Q: What are the starting sequences, and how does the binder sit?

Target, the transcription elongation factor Spt4 from Thermoprotei: MVRKVPVASSRAFKACKNCRYLVPVHESRCPNCGSSDFVEEWSGMVIILSPERSKVAKALGITKPGRYALQLGPT

Starting antibody Fv: VH: QVQLKQSGPGLVQPSQSLSITCTVSGFSLTSYNVHWVRQSPGKGLEWLGVIFSDGGTLYNTPFTSRLSINKDNSKSQVFFKMNSLQSNDTAIYYCARGWDKGGAAFAYWGQGTLVTVSA VL: DILLTQSPVILSVSPGERVSFSCRASQSIFLTLHWYQQRTNGSPRLLIKYASTLMSGIPSRFSGSGSGTDFTLSINSVESEDIADYYCQQDESYPFTFGAGTKLELK

The two are predicted to dock like this:
């Protein structure tokens, strides 16, 4: 039997519209780029540990380790 | 070779304003953020605020009413101004740049400006 | 605000000993913790970014580990040039914050 530990729900985070960084919903500014423009609906999370060695990070222009949304908005 | 060079006054009277210019080279202010950090005996290292590559700013809460950061991209200059200085504002003031365009792992520091607020 | 608590305040060691510096965050900061060395009269020098990534030009005797709330900087064999203050700093959440520092001194 595999026990799954709950992770923070997607409702705990919002996505920076400018850089995709996932930010707690109470934050007013993105810690990565400083934008105040967020979307609360997002889907897909990628966790980047080493942006310099990650093809996903390079494709998305990511330079800071963290949690990033793959898709922004309702669609 | 990334450099940040600071100028500005060292001795300030109480209630006066502090102005420091950080002149940068080796990178563009349209590509990187510039942060301000001070170091004092009472509070150690304190992050004061940032001017982002797009010109937006964010200040640490205690300083929002008296801190202003501006820049001139074409002159590669960042301007720090803080009003209403008191004795506990005596510190070394630094401008700093992160290693990456988005982060704040401060790989590059100005030489520091010692600011003494005398009675 | 995220509080970074560094311990101990002072480390006194002999040359060649291994030392560890502790930094604990008041809430999870993932990997977004950086370590600095500051020698007398110098600006801070970035040693390690993002918990464990050693900066270019920093001796390999320095290493970092940890994630979440507990982070460690280690020097596996202390040299006299390592006498300095050491600070941790987070950029996970505004305002960005620093620890109060740990002083390394030789016996």
């Amino acid at each position: 039997m595999v026990r799954k530990v709950p992770v923070a729900s997607s409702r705990a985070f919002k996505a920076c519209k400018n850089c995709r960084y996932l930010v707690p919903v109470h934050e007013s500014r993105c810690p990565n780029c400083g934008s105040s423009d967020f979307v609360e609906e997002w889907s897909g999370m990628v966790i980047i540990l080493s942006p310099e060695r990650s093809k996903v990070a390079k494709a998305l222009g990511i330079t800071k380790p963290g949690r990033y949304a793959l898709q922004l908005g309702p669609t | 070779q990334v450099q940040l060079k600071q100028s500005g006054p060292g001795l300030v009277q109480p209630s006066q304003s502090l102005s420091i210019t950080c002149t940068v080279s080796g990178f563009s202010l349209t590509s990187y953020n510039v942060h301000w950090v001070r170091q004092s005996p009472g509070k150690g290292l304190e992050w004061l605020g940032v001017i982002f590559s797009d010109g937006g700013t964010l200040y640490n809460t205690p300083f929002t009413s008296r801190l202003s950061i501006n820049k001139d991209n074409s002159k590669s200059q960042v301007f720090f101004k803080m009003n209403s200085l008191q004795s506990n504002d005596t510190a070394i003031y630094y401008c700093a740049r992160g290693w990456d365009k988005g982060g704040a792992a401060f790989a590059y520091w100005g030489q520091g400006t010692l600011v003494t607020v005398s009675a | 605000d995220i509080l970074l608590t560094q311990s101990p305040v002072i480390l006194s060691v002999s040359p060649g000993e291994r030392v560890s510096f502790s930094c604990r965050a008041s809430q999870s900061i993932f990997l977004t913790l950086h370590w600095y060395q500051q020698r007398t009269n110098g600006s801070p020098r970035l040693l390690i970014k993002y918990a464990s990534t050693l900066m270019s030009g920093i001796p390999s005797r320095f290493s970092g580990s940890g994630s979440g709330t507990d982070f460690t900087l280690s020097i596996n064999s202390v040299e006299s040039e390592d006498i300095a203050d050491y600070y941790c700093q987070q950029d996970e959440s505004y305002p960005f914050t620093f620890g109060a520092g740990t002083k390394l001194e030789l016996k």

A: Numbering is sequential along each chain. The light chain makes most of the contact. Its Phe30, Leu31 and Tyr50 cover a patch formed by target Ile47, Leu49 and Lys64 to Gly66, while its CDR-L3 loop reaches target Tyr21, Lys64 and the loop from Glu27 to Pro31. Heavy Phe52 and Asp100 rest against target Gly34 and Thr63, respectively. All structures here, and all verdicts on binding, are computed rather than measured.

Q: In what direction, if any, would leucine in place of light Met55 move binding?

A: The prediction stays put. Neither side chain keeps contact with the target from this CDR-L2 position, so the starting design remains the incumbent, the best so far.

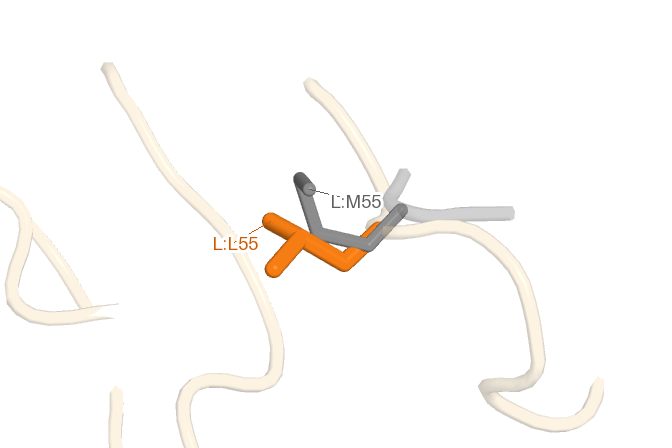
Leucine in place of light Met55, with the old side chain gray, the new one orange and no target residue, otherwise blue, near enough to draw. These views use one predicted model apiece and draw its polar contacts as dashes; a bond that most other predictions lack is treated as absent in the text.

Q: Does glycine in place of light Tyr94 tend to improve or spoil binding?

A: It is predicted to spoil it badly. This CDR-L3 tyrosine lies against target Arg29, Cys30 and Pro31 and hydrogen-bonds to the Cys30 backbone. Glycine has no side chain to do either, and no reliable pose emerges.

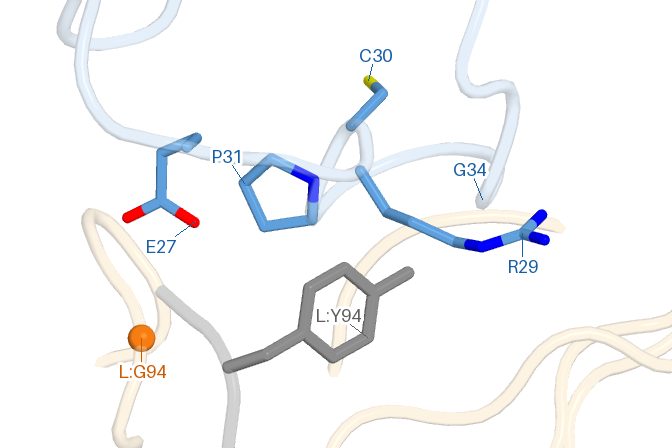
Glycine in place of light Tyr94, beside target Arg29, Cys30 and Pro31.

Q: If tryptophan in place of light Thr32 were the only difference, would binding remain the same?

A: No, it is expected to fall sharply. The CDR-L1 threonine only grazes target Lys64 and Pro65. The variant cannot be placed with confidence, perhaps because the large ring lacks room.

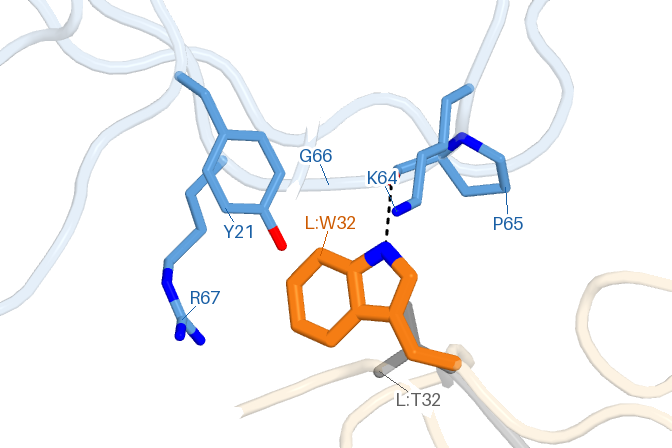
Tryptophan in place of light Thr32, near target Tyr21, Lys64 and Pro65.

Q: Is binding diminished with asparagine in place of light Tyr94?

A: Yes, the prediction is weaker. Asparagine trades the ring's contacts for hydrogen bonds to target Glu27. Light Phe96 gains contact with target Pro31, but light Glu92 loses its bond to target Tyr21. The new polar contacts apparently cannot replace the ring.

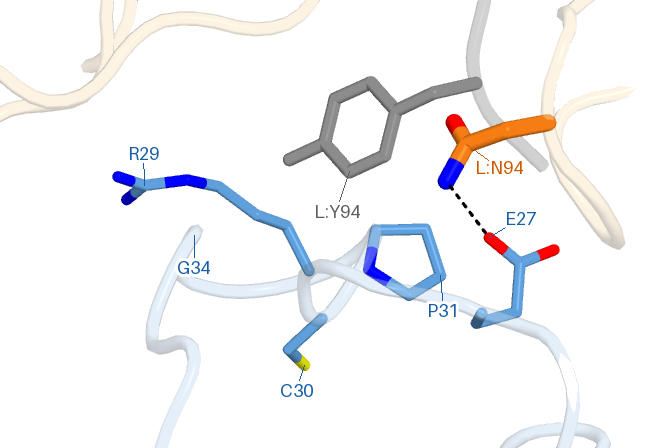
Asparagine in place of light Tyr94, with target Glu27 and Arg29 to Pro31.

Q: With serine in place of heavy Asp100, how does the binder compare with the incumbent?

A: It is predicted to bind comparably. In CDR-H3, aspartate leans on target Thr63, which serine only brushes. That contact seems to matter little.

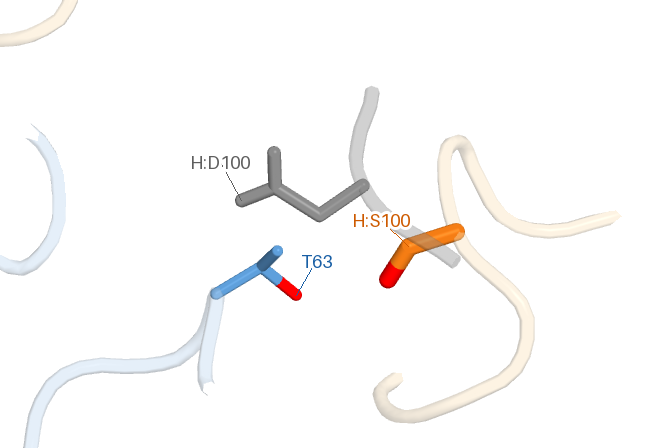
Serine in place of heavy Asp100, next to target Thr63.

Q: Which way would aspartate in place of light Glu92 move binding?

A: Neither way, as modelled. The shorter acid gives up a hydrogen bond to target Tyr21 and merely skims Tyr21 and Pro31, so that bond looks dispensable here.

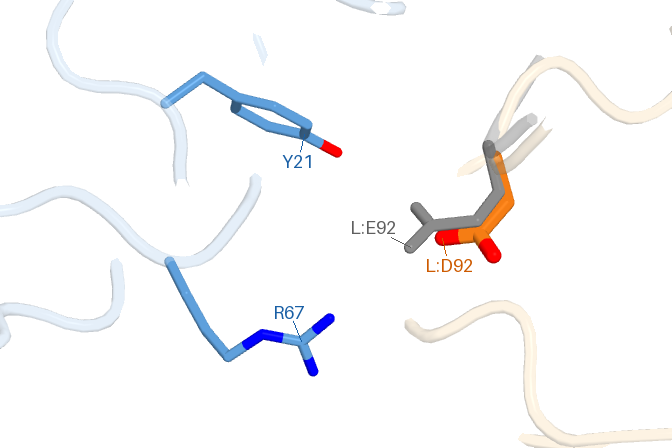
Aspartate in place of light Glu92, near target Tyr21 and Arg67.

Q: Does histidine in place of heavy Asn33 help or harm binding?

A: It is predicted to help greatly. The CDR-H1 asparagine has no lasting target contact, whereas histidine hydrogen-bonds to the backbone of target Cys33, probably thanks to its longer reach. Heavy Asp100 now meets target Lys64 and light Phe96 meets target Pro31, although light Asp91 loses its salt bridge and backbone hydrogen bond to Lys64. This variant becomes the incumbent.

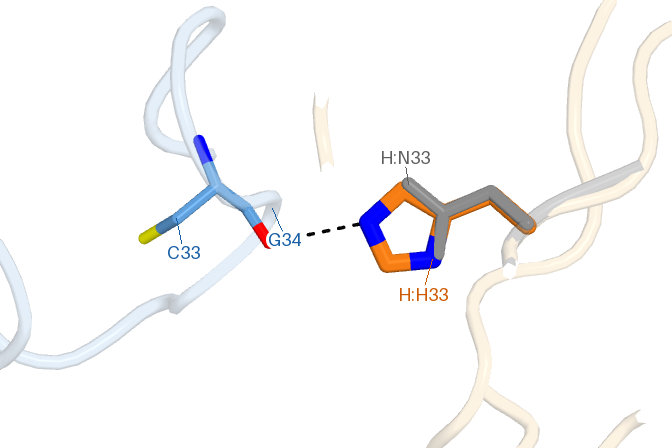
Histidine in place of heavy Asn33, by target Cys33 and Gly34, with the old binder laid onto the new pose.

Q: Would binding stay the same with only aspartate in place of light Phe96?

A: No, a steep drop is predicted. The CDR-L3 ring's contact with target Pro31 disappears, and light Tyr94 lets go of target Cys30. A small charged group is probably a poor partner for proline's nonpolar ring.

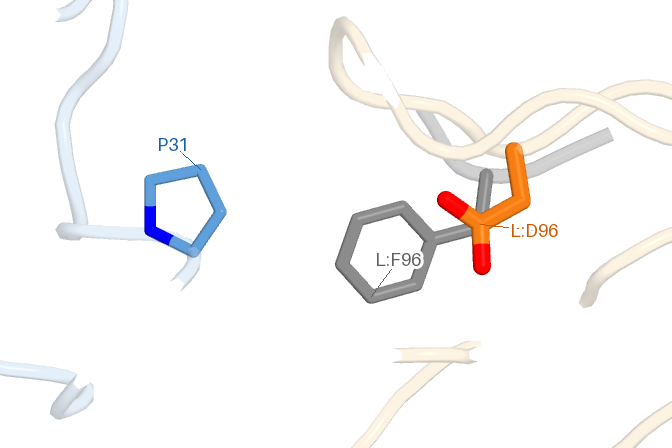
Aspartate in place of light Phe96, beside target Pro31.

Q: Does serine in place of light Thr32 diminish binding?

A: Yes, computed binding declines. Threonine now just skims target Tyr21. Serine hydrogen-bonds to target Lys64 and the light Asp91 salt bridge returns, but heavy Asp100 and light Tyr94 and Phe96 lose packing. Taken with tryptophan, this suggests a site suited to threonine's size and shape.

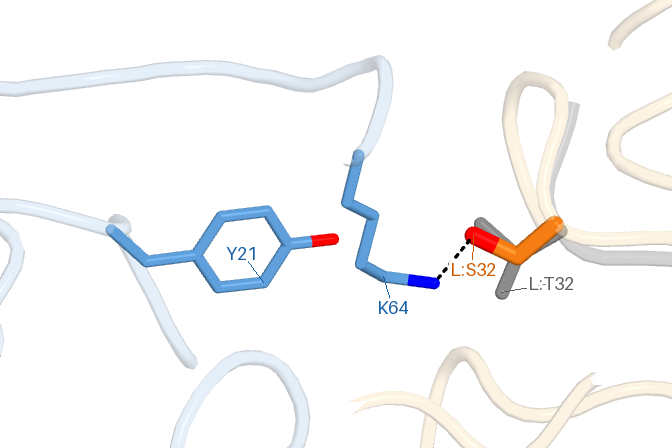
Serine in place of light Thr32, near target Tyr21 and Lys64.

Q: How does glycine in place of heavy Asp54 compare with the incumbent?

A: It is predicted to bind far worse. In the incumbent, this CDR-H2 aspartate forms a salt bridge with target Arg29. Glycine leaves the pose uncertain, plausibly because that charge pairing anchors the loop.

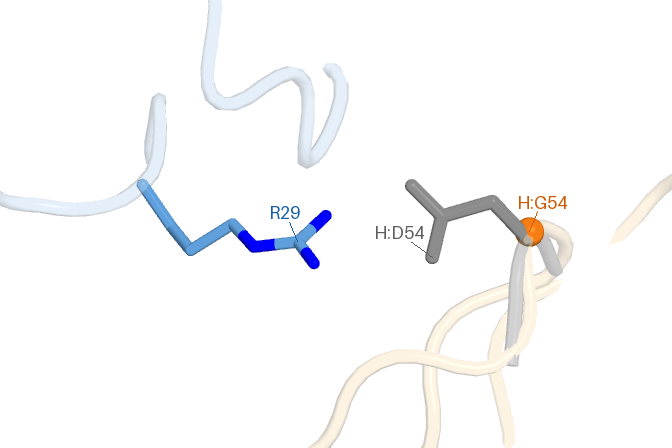
Glycine in place of heavy Asp54, by target Arg29, with the variant laid onto the earlier design's pose.

Q: In what direction would glycine in place of heavy Phe52 move binding?

A: Steeply downward, by prediction. This CDR-H2 ring rests on target Arg29 and Gly34. Removing it likely leaves a gap, and no dependable arrangement is found.

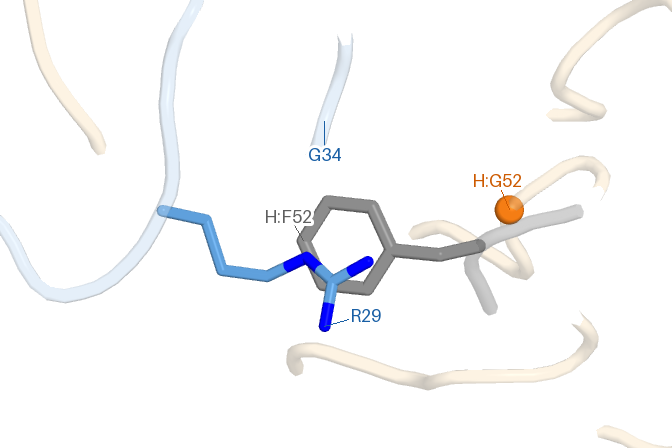
Glycine in place of heavy Phe52, facing target Arg29 and Gly34.

Q: Does alanine in place of heavy Leu58 tend to improve or spoil binding?

A: It is expected to spoil it severely. The CDR-H2 leucine only brushes target Ser28, and losing that hardly explains the drop. Light Tyr94 and Phe96 also lose packing on target Cys30 and Pro31, so leucine may support the interface indirectly.

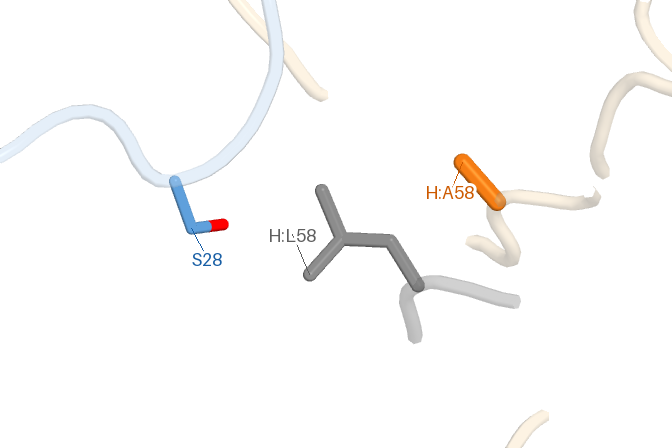
Alanine in place of heavy Leu58, near target Ser28.

Q: If serine in place of light Asp91 were the only difference, would binding hold level?

A: No, it is predicted to increase. Both residues only graze target Pro31, while neighbouring light Glu92 gains packing against target Tyr21. The contacts explain little, but with its salt bridge already gone, aspartate may be an unpaired charge that costs more than it gives. The swap joins heavy His33 in the new incumbent.

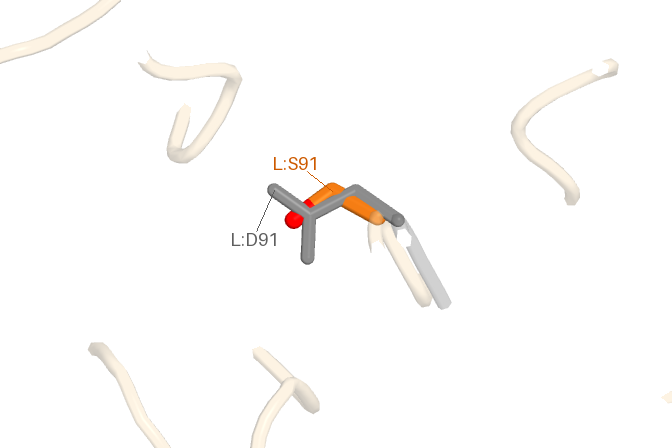
Serine in place of light Asp91, with no target residue close enough to draw.

Q: Is binding diminished with arginine in place of heavy Gly56?

A: Yes, drastically in the prediction. This CDR-H2 glycine sits just within reach of target Arg29, and the variant has no trustworthy pose. Crowding, repulsion between the arginines or strain in the loop could be responsible.

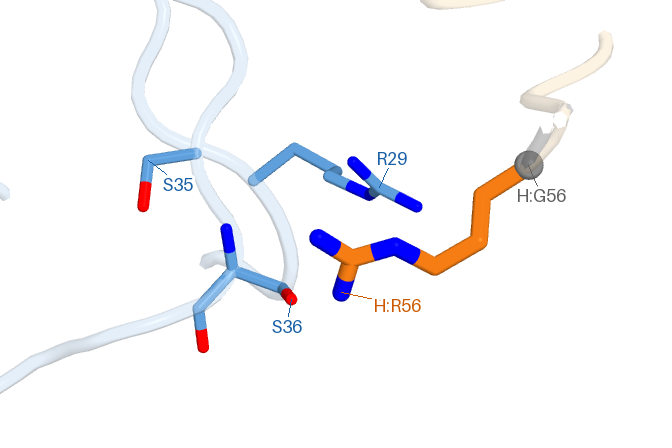
Arginine in place of heavy Gly56, near target Arg29, Ser35 and Ser36, with the variant laid onto the earlier design's pose.

Q: With aspartate in place of light Tyr94, how does the binder compare?

A: Its modelled binding is much weaker. The ring's hold on target Arg29 to Pro31 is gone. A backbone hydrogen bond to target Glu27 forms, but the two acids sit close together, which probably adds repulsion to the loss.

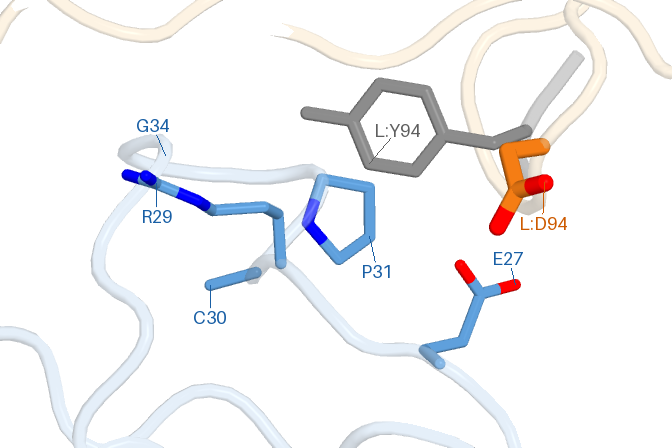
Aspartate in place of light Tyr94, with target Glu27 and Arg29 to Pro31.

Q: Which way, if any, would serine in place of heavy Ala105 move binding?

A: No shift is predicted. Neither small residue engages the target steadily from this CDR-H3 position, and the incumbent stays.

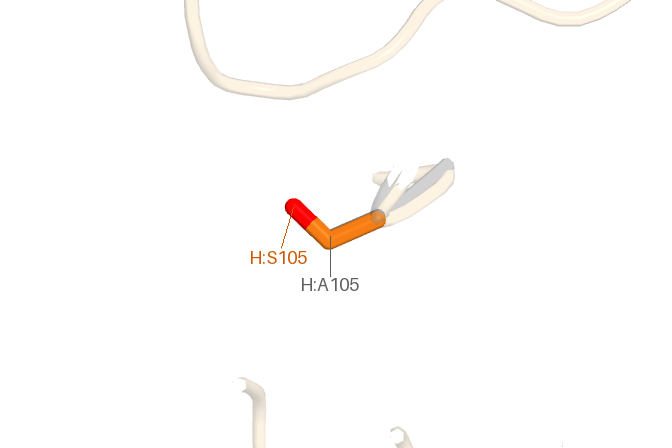
Serine in place of heavy Ala105, with no target residue in drawing range.

Q: Does tyrosine in place of heavy Asp54 improve or spoil binding?

A: It spoils predicted binding badly. The salt bridge to target Arg29 is lost and the pose shifts, leaving tyrosine in faint contact with target Lys58. Heavy His33 slips off target Gly34, and light Leu31 off target Leu49 and Pro65. As with glycine, the missing charge is a likely cause.

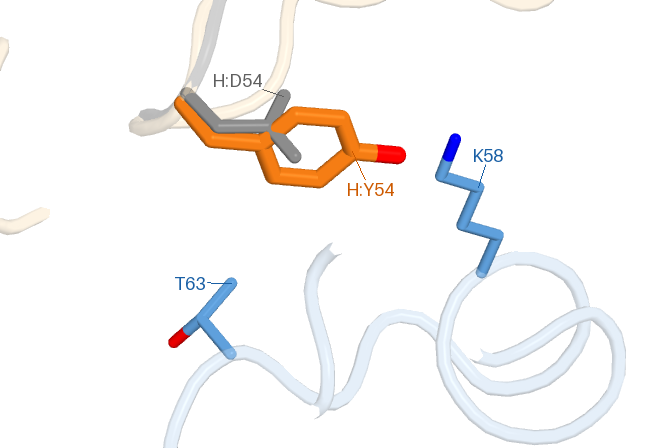
Tyrosine in place of heavy Asp54, near target Lys58 and Thr63, with the old binder laid onto the new pose.

Q: Which design comes out best?

A: The one with histidine in place of heavy Asn33 and serine in place of light Asp91. Its modelled interface is confident, and it is predicted to bind far better than the start.

Final sequence: VH: QVQLKQSGPGLVQPSQSLSITCTVSGFSLTSYHVHWVRQSPGKGLEWLGVIFSDGGTLYNTPFTSRLSINKDNSKSQVFFKMNSLQSNDTAIYYCARGWDKGGAAFAYWGQGTLVTVSA VL: DILLTQSPVILSVSPGERVSFSCRASQSIFLTLHWYQQRTNGSPRLLIKYASTLMSGIPSRFSGSGSGTDFTLSINSVESEDIADYYCQQSESYPFTFGAGTKLELK

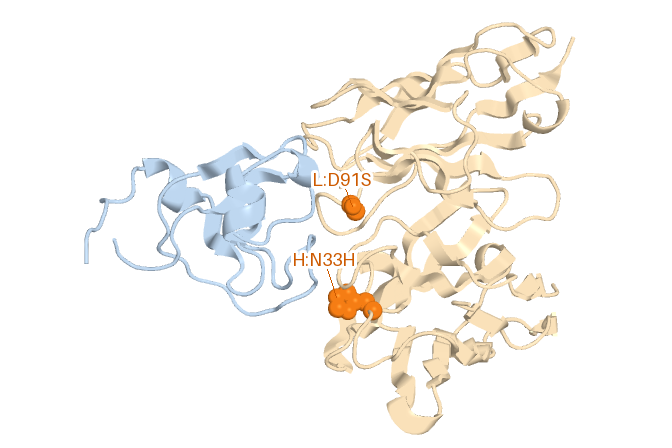
The final complex, target pale blue and binder pale orange, with the side chains that differ from the start as orange spheres.

Q: What does this target want from a binder?

A: The predictions favor a close hold on the target loop from Arg29 to Gly34. That means aromatic rings at heavy Phe52 and light Tyr94 and Phe96, histidine at heavy 33 to reach the target Cys33 backbone, and an acid at heavy 54 to pair with target Arg29. Light Phe30, Leu31 and Tyr50 cover the patch around target Leu49 and Pro65, though no step tests them.

At the margins, the predictions favor serine at light 91, threonine at light 32, leucine at heavy 58 and glycine at heavy 56. Light 55 and 92 and heavy 100 and 105 tolerate the modest swaps tried. The things to avoid are stripping the rings, crowding light 32, and putting an acid beside target Glu27 or Pro31 or an arginine beside target Arg29. A salt bridge from light 91 to target Lys64 seems not worth keeping at the expense of packing on the target's Cys30 and Pro31.